# Side-chain choices for a helical minibinder against a DUF6593 protein

The surface covered by this binder was made mostly of loops, with a few strand residues beside them and a hydrophobic stretch at the target's C-terminus. The target was a DUF6593 domain-containing protein from Physalacriaceae, and the binder had 67 residues, forming two helices joined by a short loop. All structures and changes in binding described here were computed, not measured.

Target sequence: MSQNASLILTLQPDNPCNTTITDQDDSGKTLYQVYTLYEPSVTTFVKNGAGDIIASWEWREIRSDIITLLGASPTPVSSWLKKSIVPLKDTVTFEDHAGRKYKWKGNGPGLSFELYREDDKIQPIARFRKSRRTADSTYTLAQLIFDERGEEIRDLIVISFLVLEKSRRETENSTVNRADVRALPAFSF

Starting binder: HETELERTLRKGRKAAAAVEARGREIRAEGGPAEPILLENLRQLATSSEKLLAHKLRKIERRERARQ

Each mutant was built on the best design up to that point, called the parent, and compared with it.

## Helix 1 and the target's C-terminal tail

Applied to the starting binder, A15W was predicted to be highly detrimental to binding. In the parent, Ala15 on helix 1 rested against target Phe187 and Phe189. With tryptophan there, the binder could not be placed on the target with confidence. An aromatic ring might seem a natural partner for two phenylalanines, but a rigid indole probably could not fit where a methyl group had been.

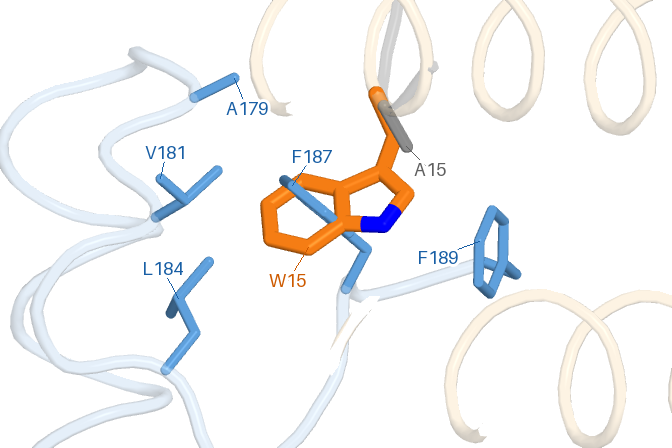
A15W laid onto the parent's pose near target Phe187 and Phe189, with the old side chain gray, the new one orange and target residues blue. The close-ups each come from a single predicted structure, whose polar contacts are dashed; the description keeps to bonds found in a majority of the models.

Modeling suggested that, upon A15F, the binder lost much of its affinity. It adopted a different pose, in which its Phe15 lay against target Ser27 and Gly28 instead of the tail. The original site seemed no more able to accommodate this smaller ring.

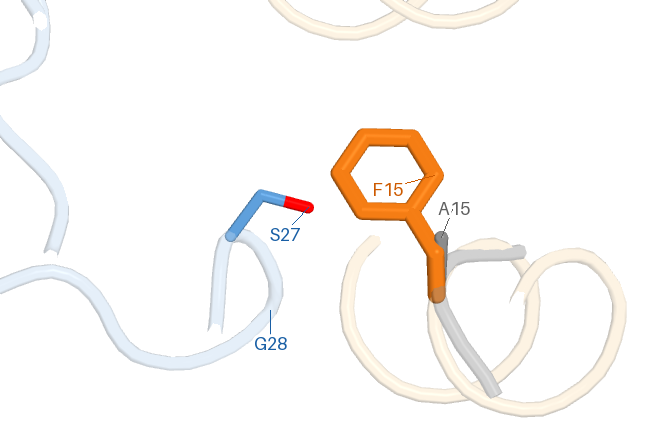
A15F beside target Ser27 and Gly28, with the parent laid onto the mutant's pose.

A15R, when placed in the parent, shifted predicted binding favorably. Binder Arg15 traded alanine's phenylalanine contacts for packing against target Leu184 and a hydrogen bond to the backbone of target Pro185. Elsewhere, binder Asn40 gained a hydrogen bond to target Tyr139, while binder Arg22 and Leu41 let go of target Val181. Size alone therefore did not explain the aromatic results: arginine is long but flexible, and could plausibly bend toward a backbone carbonyl where a ring could not. This mutant became the parent.

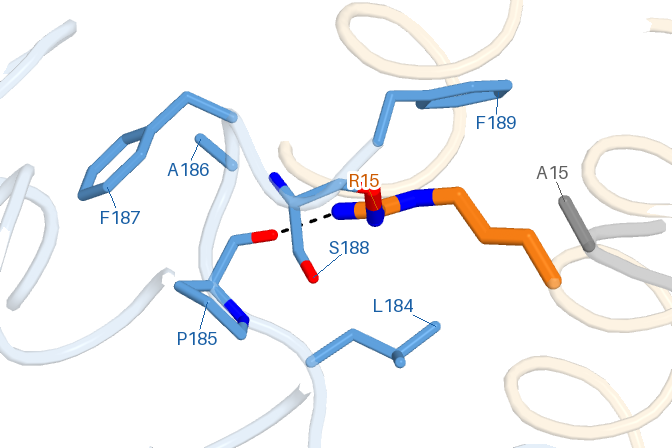
A15R alongside the target segment from Leu184 to Phe189.

In the A18T mutant, predicted recognition of the target was essentially intact. One turn along helix 1, Ala18 had touched target Val181, whereas threonine found no lasting partner. That small contact appeared dispensable, but with nothing gained, the parent kept alanine.

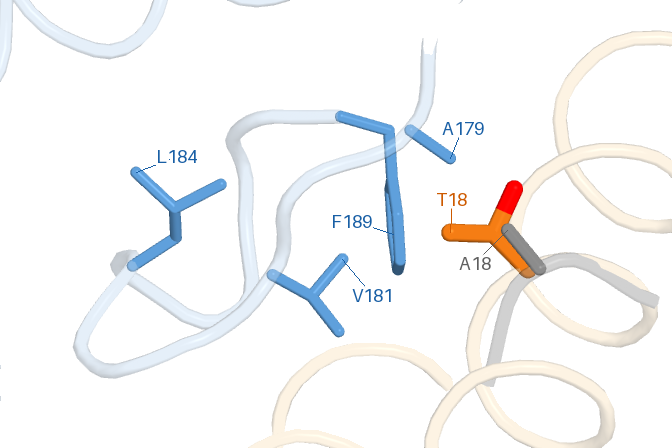
A18T with target Ala179, Val181, Leu184 and Phe189.

## Helix 2 and the connecting loop

L52Y was predicted to be roughly neutral for binding. Leu52 on helix 2 had leaned on target Phe189, and tyrosine made no consistent contact in its place. The position was probably peripheral enough for a larger side chain to turn away at little cost. Leucine stayed.

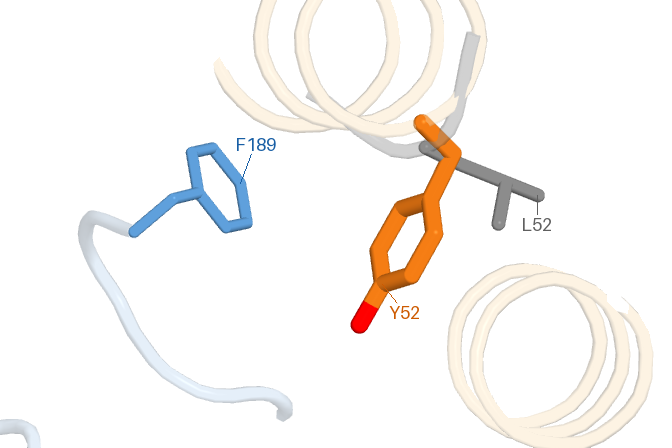
L52Y next to target Phe189.

Upon L37G, the modeled binder lost a great deal of affinity. Its Leu37, early in helix 2, had packed against Tyr139 on a target strand, and glycine left nothing to do so. Nearby, binder Pro32 and Ala33 lost their respective contacts with target Thr138 and Arg133. Glycine both removes hydrophobic surface and tends to loosen a helix, so either effect could have contributed.

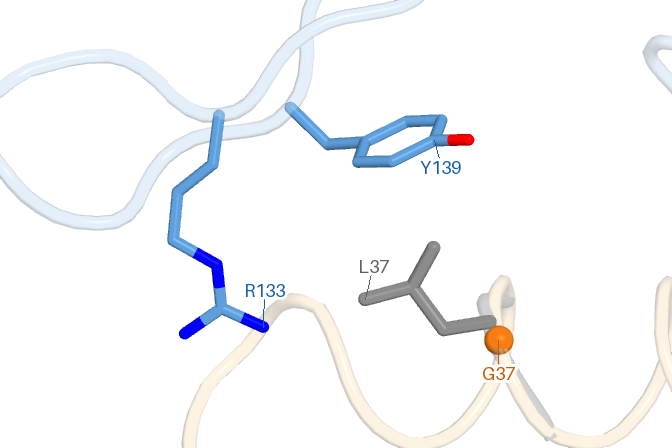
L37G with target Arg133 and Tyr139.

Placing S48Y in the parent shifted computed binding sharply for the worse. Ser48, midway along helix 2, had no persistent target contact in this parent, yet the mutant yielded no reliable complex. No lost serine contact could explain that. More likely, the position lay too close to the target's tail to accept a bulky ring.

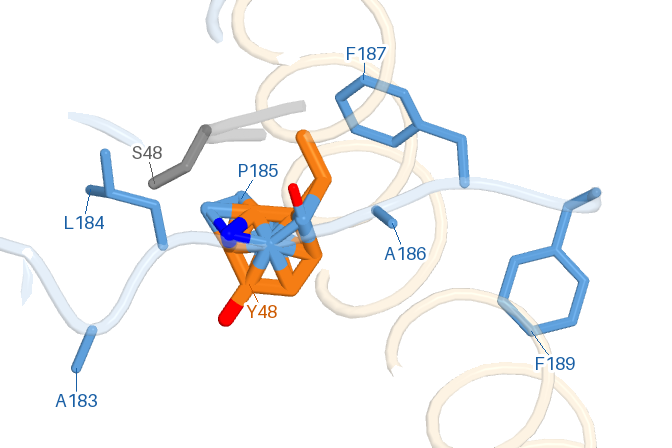
S48Y near target Ala183 through Phe187, and Phe189.

In the G30E+I36E+L37Q mutant, predicted recognition was far poorer. The backbone of Gly30, in the binder's loop, had hydrogen-bonded to target Arg133. Binder Ile36 had touched target Gln12 and, together with binder Leu37, covered target Tyr139. No convincing pose remained. Making both hydrophobic residues polar was a plausible cause, but replacing a loop glycine can also strain a turn, and these effects were not separated.

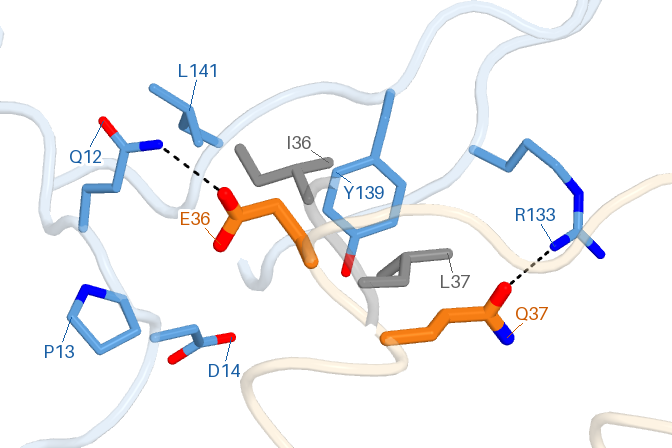
I36E+L37Q with target residues including Gln12, Arg133, Tyr139 and Leu141.

Applied together, R15V+P32H+K50M were predicted to be strongly detrimental. In the parent, Arg15 had engaged target Leu184 and Pro185, Pro32 had sat on target Ser137 and Thr138, and Lys50 had lain against target Tyr38. With all three regions altered, the binder's placement became uncertain. Valine is branched near the backbone and cannot supply arginine's hydrogen bond, but the loss could not be assigned to any one substitution.

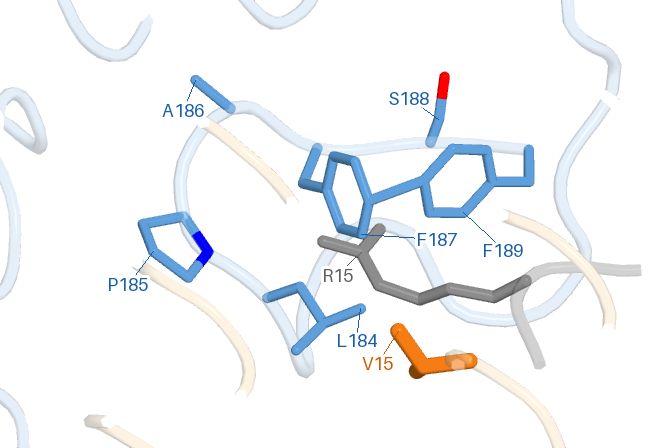
R15V beside target Leu184 through Phe189.

Modeling indicated that H54N cost the binder much of its affinity. His54, late in helix 2, had hydrogen-bonded to target Glu39 and the backbone of target Tyr38, while nestling against Glu39, Ser41 and Val42 of that same loop. The mutant had no dependable binding mode. Asparagine can also form hydrogen bonds, but it probably lacked the reach and ring surface to fill both roles.

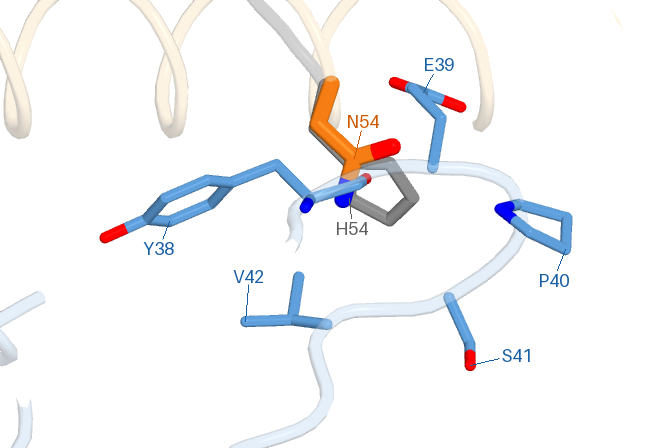
H54N laid onto the parent's pose beside target Tyr38 through Val42.

P32G, when placed in the parent, left predicted binding about where it was. The loop proline had contacted target Ser137 and Thr138, while glycine only grazed the serine. Elsewhere, binder Gln43 gained a hydrogen bond to target Asn15, and binder Leu44 lost touch with target Leu184. The proline ring seemed to matter little, and the substitution was not carried forward.

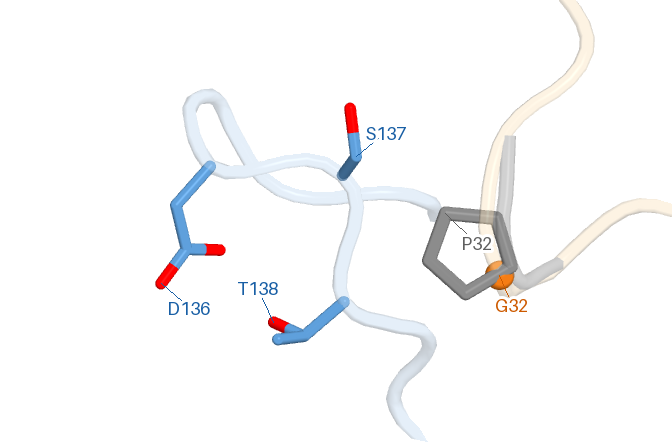
P32G with target Asp136, Ser137 and Thr138.

## The tail and the target's N-terminal loop

In the R15A+V19F+R61E mutant, computed recognition of the target was better. Back at alanine, binder position 15 gave up its hydrogen bond and touched target Phe189. Neither valine nor phenylalanine at position 19 of helix 1 held a stable target contact. Near the end of helix 2, Arg61 had only brushed target Glu39, and glutamate had no regular partner.

These direct contacts did not explain the gain, although there were changes elsewhere: binder Arg22 regained target Val181, binder Leu44 reached target Asn15, and binder Lys55 hydrogen-bonded to the backbone of target Phe189. The interface may have settled differently as a whole. All three substitutions passed into the new parent, with none individually credited.

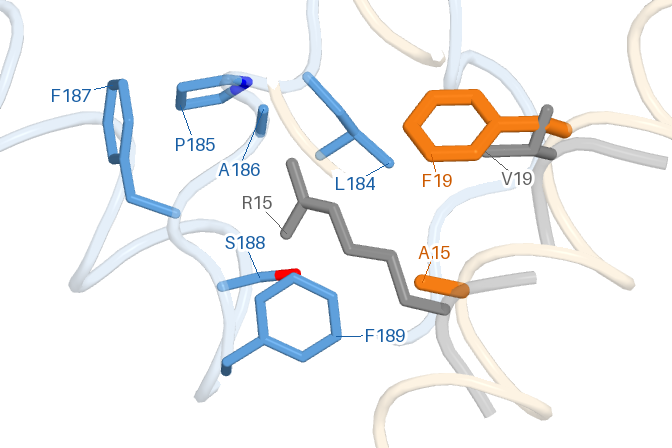
R15A+V19F along target Leu184 through Phe189.

Applied to this new parent, Q43S was predicted to be beneficial. Gln43 on helix 2 had simply rested on target Pro13. Serine kept that contact and added hydrogen bonds to target Asn15 through both its side chain and its backbone. Binder Phe19 also reached target Ala186, binder Ile36 met target Leu141, and binder Glu39 hydrogen-bonded to target Gln12, though some packing was lost, including binder Leu51 against target Tyr38. The shorter side chain may have let the helix sit closer to the target's loop. This mutant became the parent.

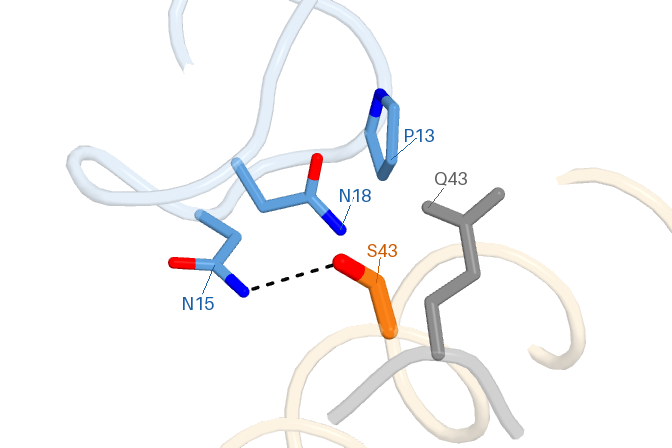
Q43S with target Pro13, Asn15 and Asn18.

## The helix 2 face and the end of helix 1

Modeling suggested a large loss of affinity upon I36S+E39L+K50M. The parent's Ile36 had packed against target Tyr139 and Leu141, its Glu39 had hydrogen-bonded to target Gln12, and its Lys50 had touched target Tyr38. No trustworthy complex emerged. Serine offers little hydrophobic surface and leucine's side chain cannot hydrogen-bond, so both were plausible causes. K50M was never tested alone, leaving its share unknown.

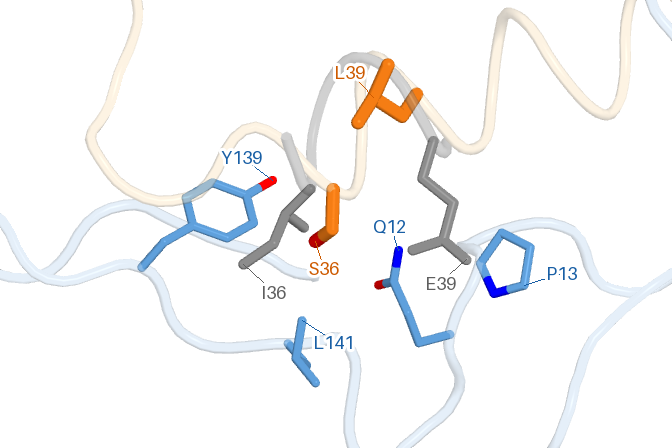
I36S+E39L laid onto the parent's pose with target Gln12, Pro13, Tyr139 and Leu141.

F19S+L37G+H54Y, introduced into the parent, shifted predicted binding very unfavorably. Binder Phe19 had by now covered target Leu184, Pro185 and Ala186, binder Leu37 still met target Tyr139, and binder His54 held the target loop around Glu39. The mutant could not be positioned reliably. L37G had been damaging alone in an earlier parent and might have sufficed here, so this said little about the other two substitutions.

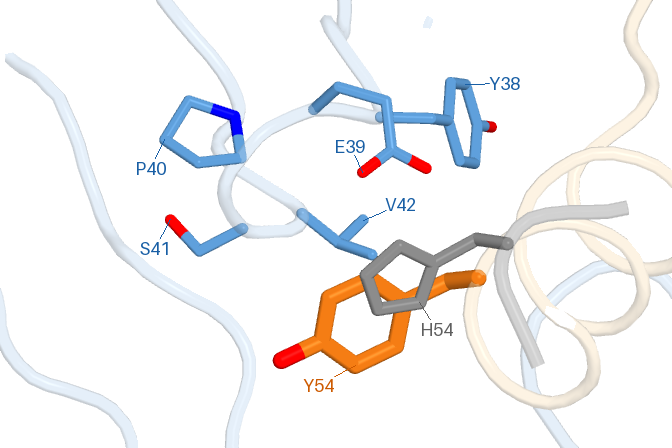
H54Y laid onto the parent's pose near target Tyr38 through Val42.

In the E29R mutant, modeled recognition was about unchanged. Glu29, at the end of helix 1, had formed a salt bridge with target Arg133. Arginine packed against that same residue despite the like charge. An exposed salt bridge often contributes little because water competes for both partners, and arginines can stack, which may explain the tolerance. The parent kept glutamate.

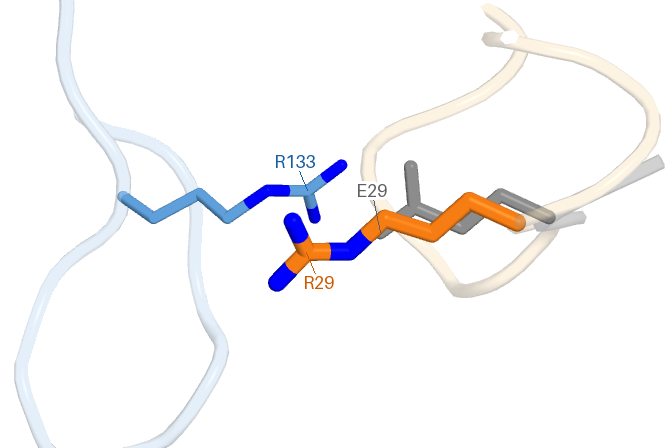
E29R beside target Arg133.

L44G was predicted to be severely detrimental to binding. Leu44, in the middle of helix 2, had touched target Asn15, Ala186 and Phe187, bridging the N-terminal loop and the tail. With glycine, no credible pose was found. The substitution probably left a cavity at the center of the interface and may also have weakened the helix, so leucine stayed.

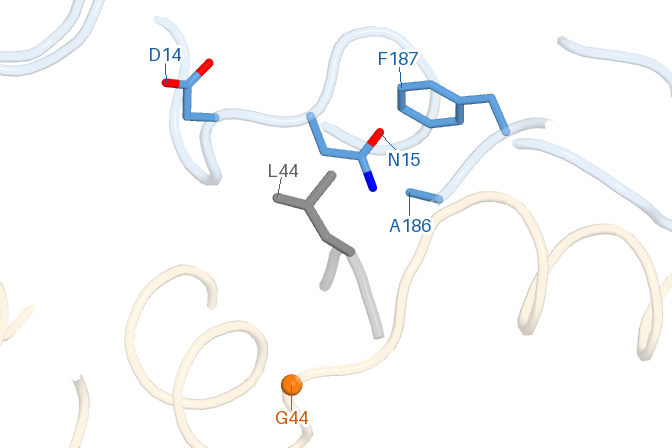
L44G laid onto the parent's pose with target Asp14, Asn15, Ala186 and Phe187.

## The interface as a whole

The best design was the mutant that introduced Q43S. It differed from the start by V19F+Q43S+R61E, since position 15 had returned to alanine. Its interface was modeled with confidence, and it was predicted to bind far better than the starting binder.

Final binder: HETELERTLRKGRKAAAAFEARGREIRAEGGPAEPILLENLRSLATSSEKLLAHKLRKIEERERARQ

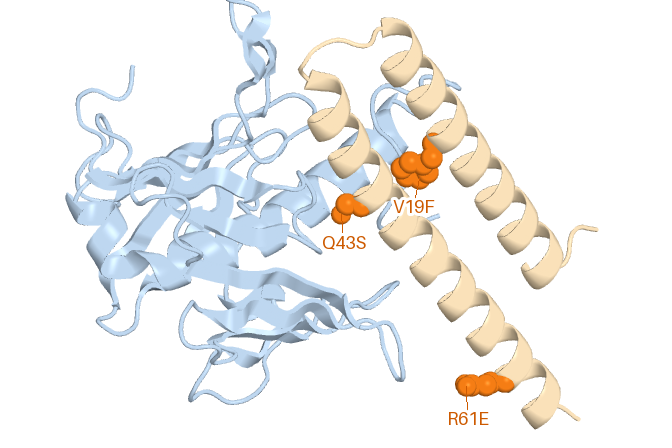
The final complex, with the target pale blue, the binder pale orange and side chains that differ from the start as orange spheres.

The predictions favored an interface carried mainly by helix 2. Single substitutions gave the clearest support to binder Leu37 against target Tyr139, binder Leu44 between target Asn15 and the tail, and binder His54 hydrogen-bonded to the target loop at Tyr38 and Glu39. They also favored a small hydrogen-bonding residue, serine, at binder position 43. Hydrophobic side chains at binder positions 19 and 36 suited the final model, but were tested only in combinations.

Binder positions 18, 29, 32 and 52 each tolerated the single substitution tried. The predictions argued against glycine at 37 or 44, asparagine at 54 and, less certainly, polar residues at 36 and 37. Above all near the target's tail, they favored leaving room: alanine or a flexible arginine at binder position 15, serine at 48, and no bulky aromatic ring at either.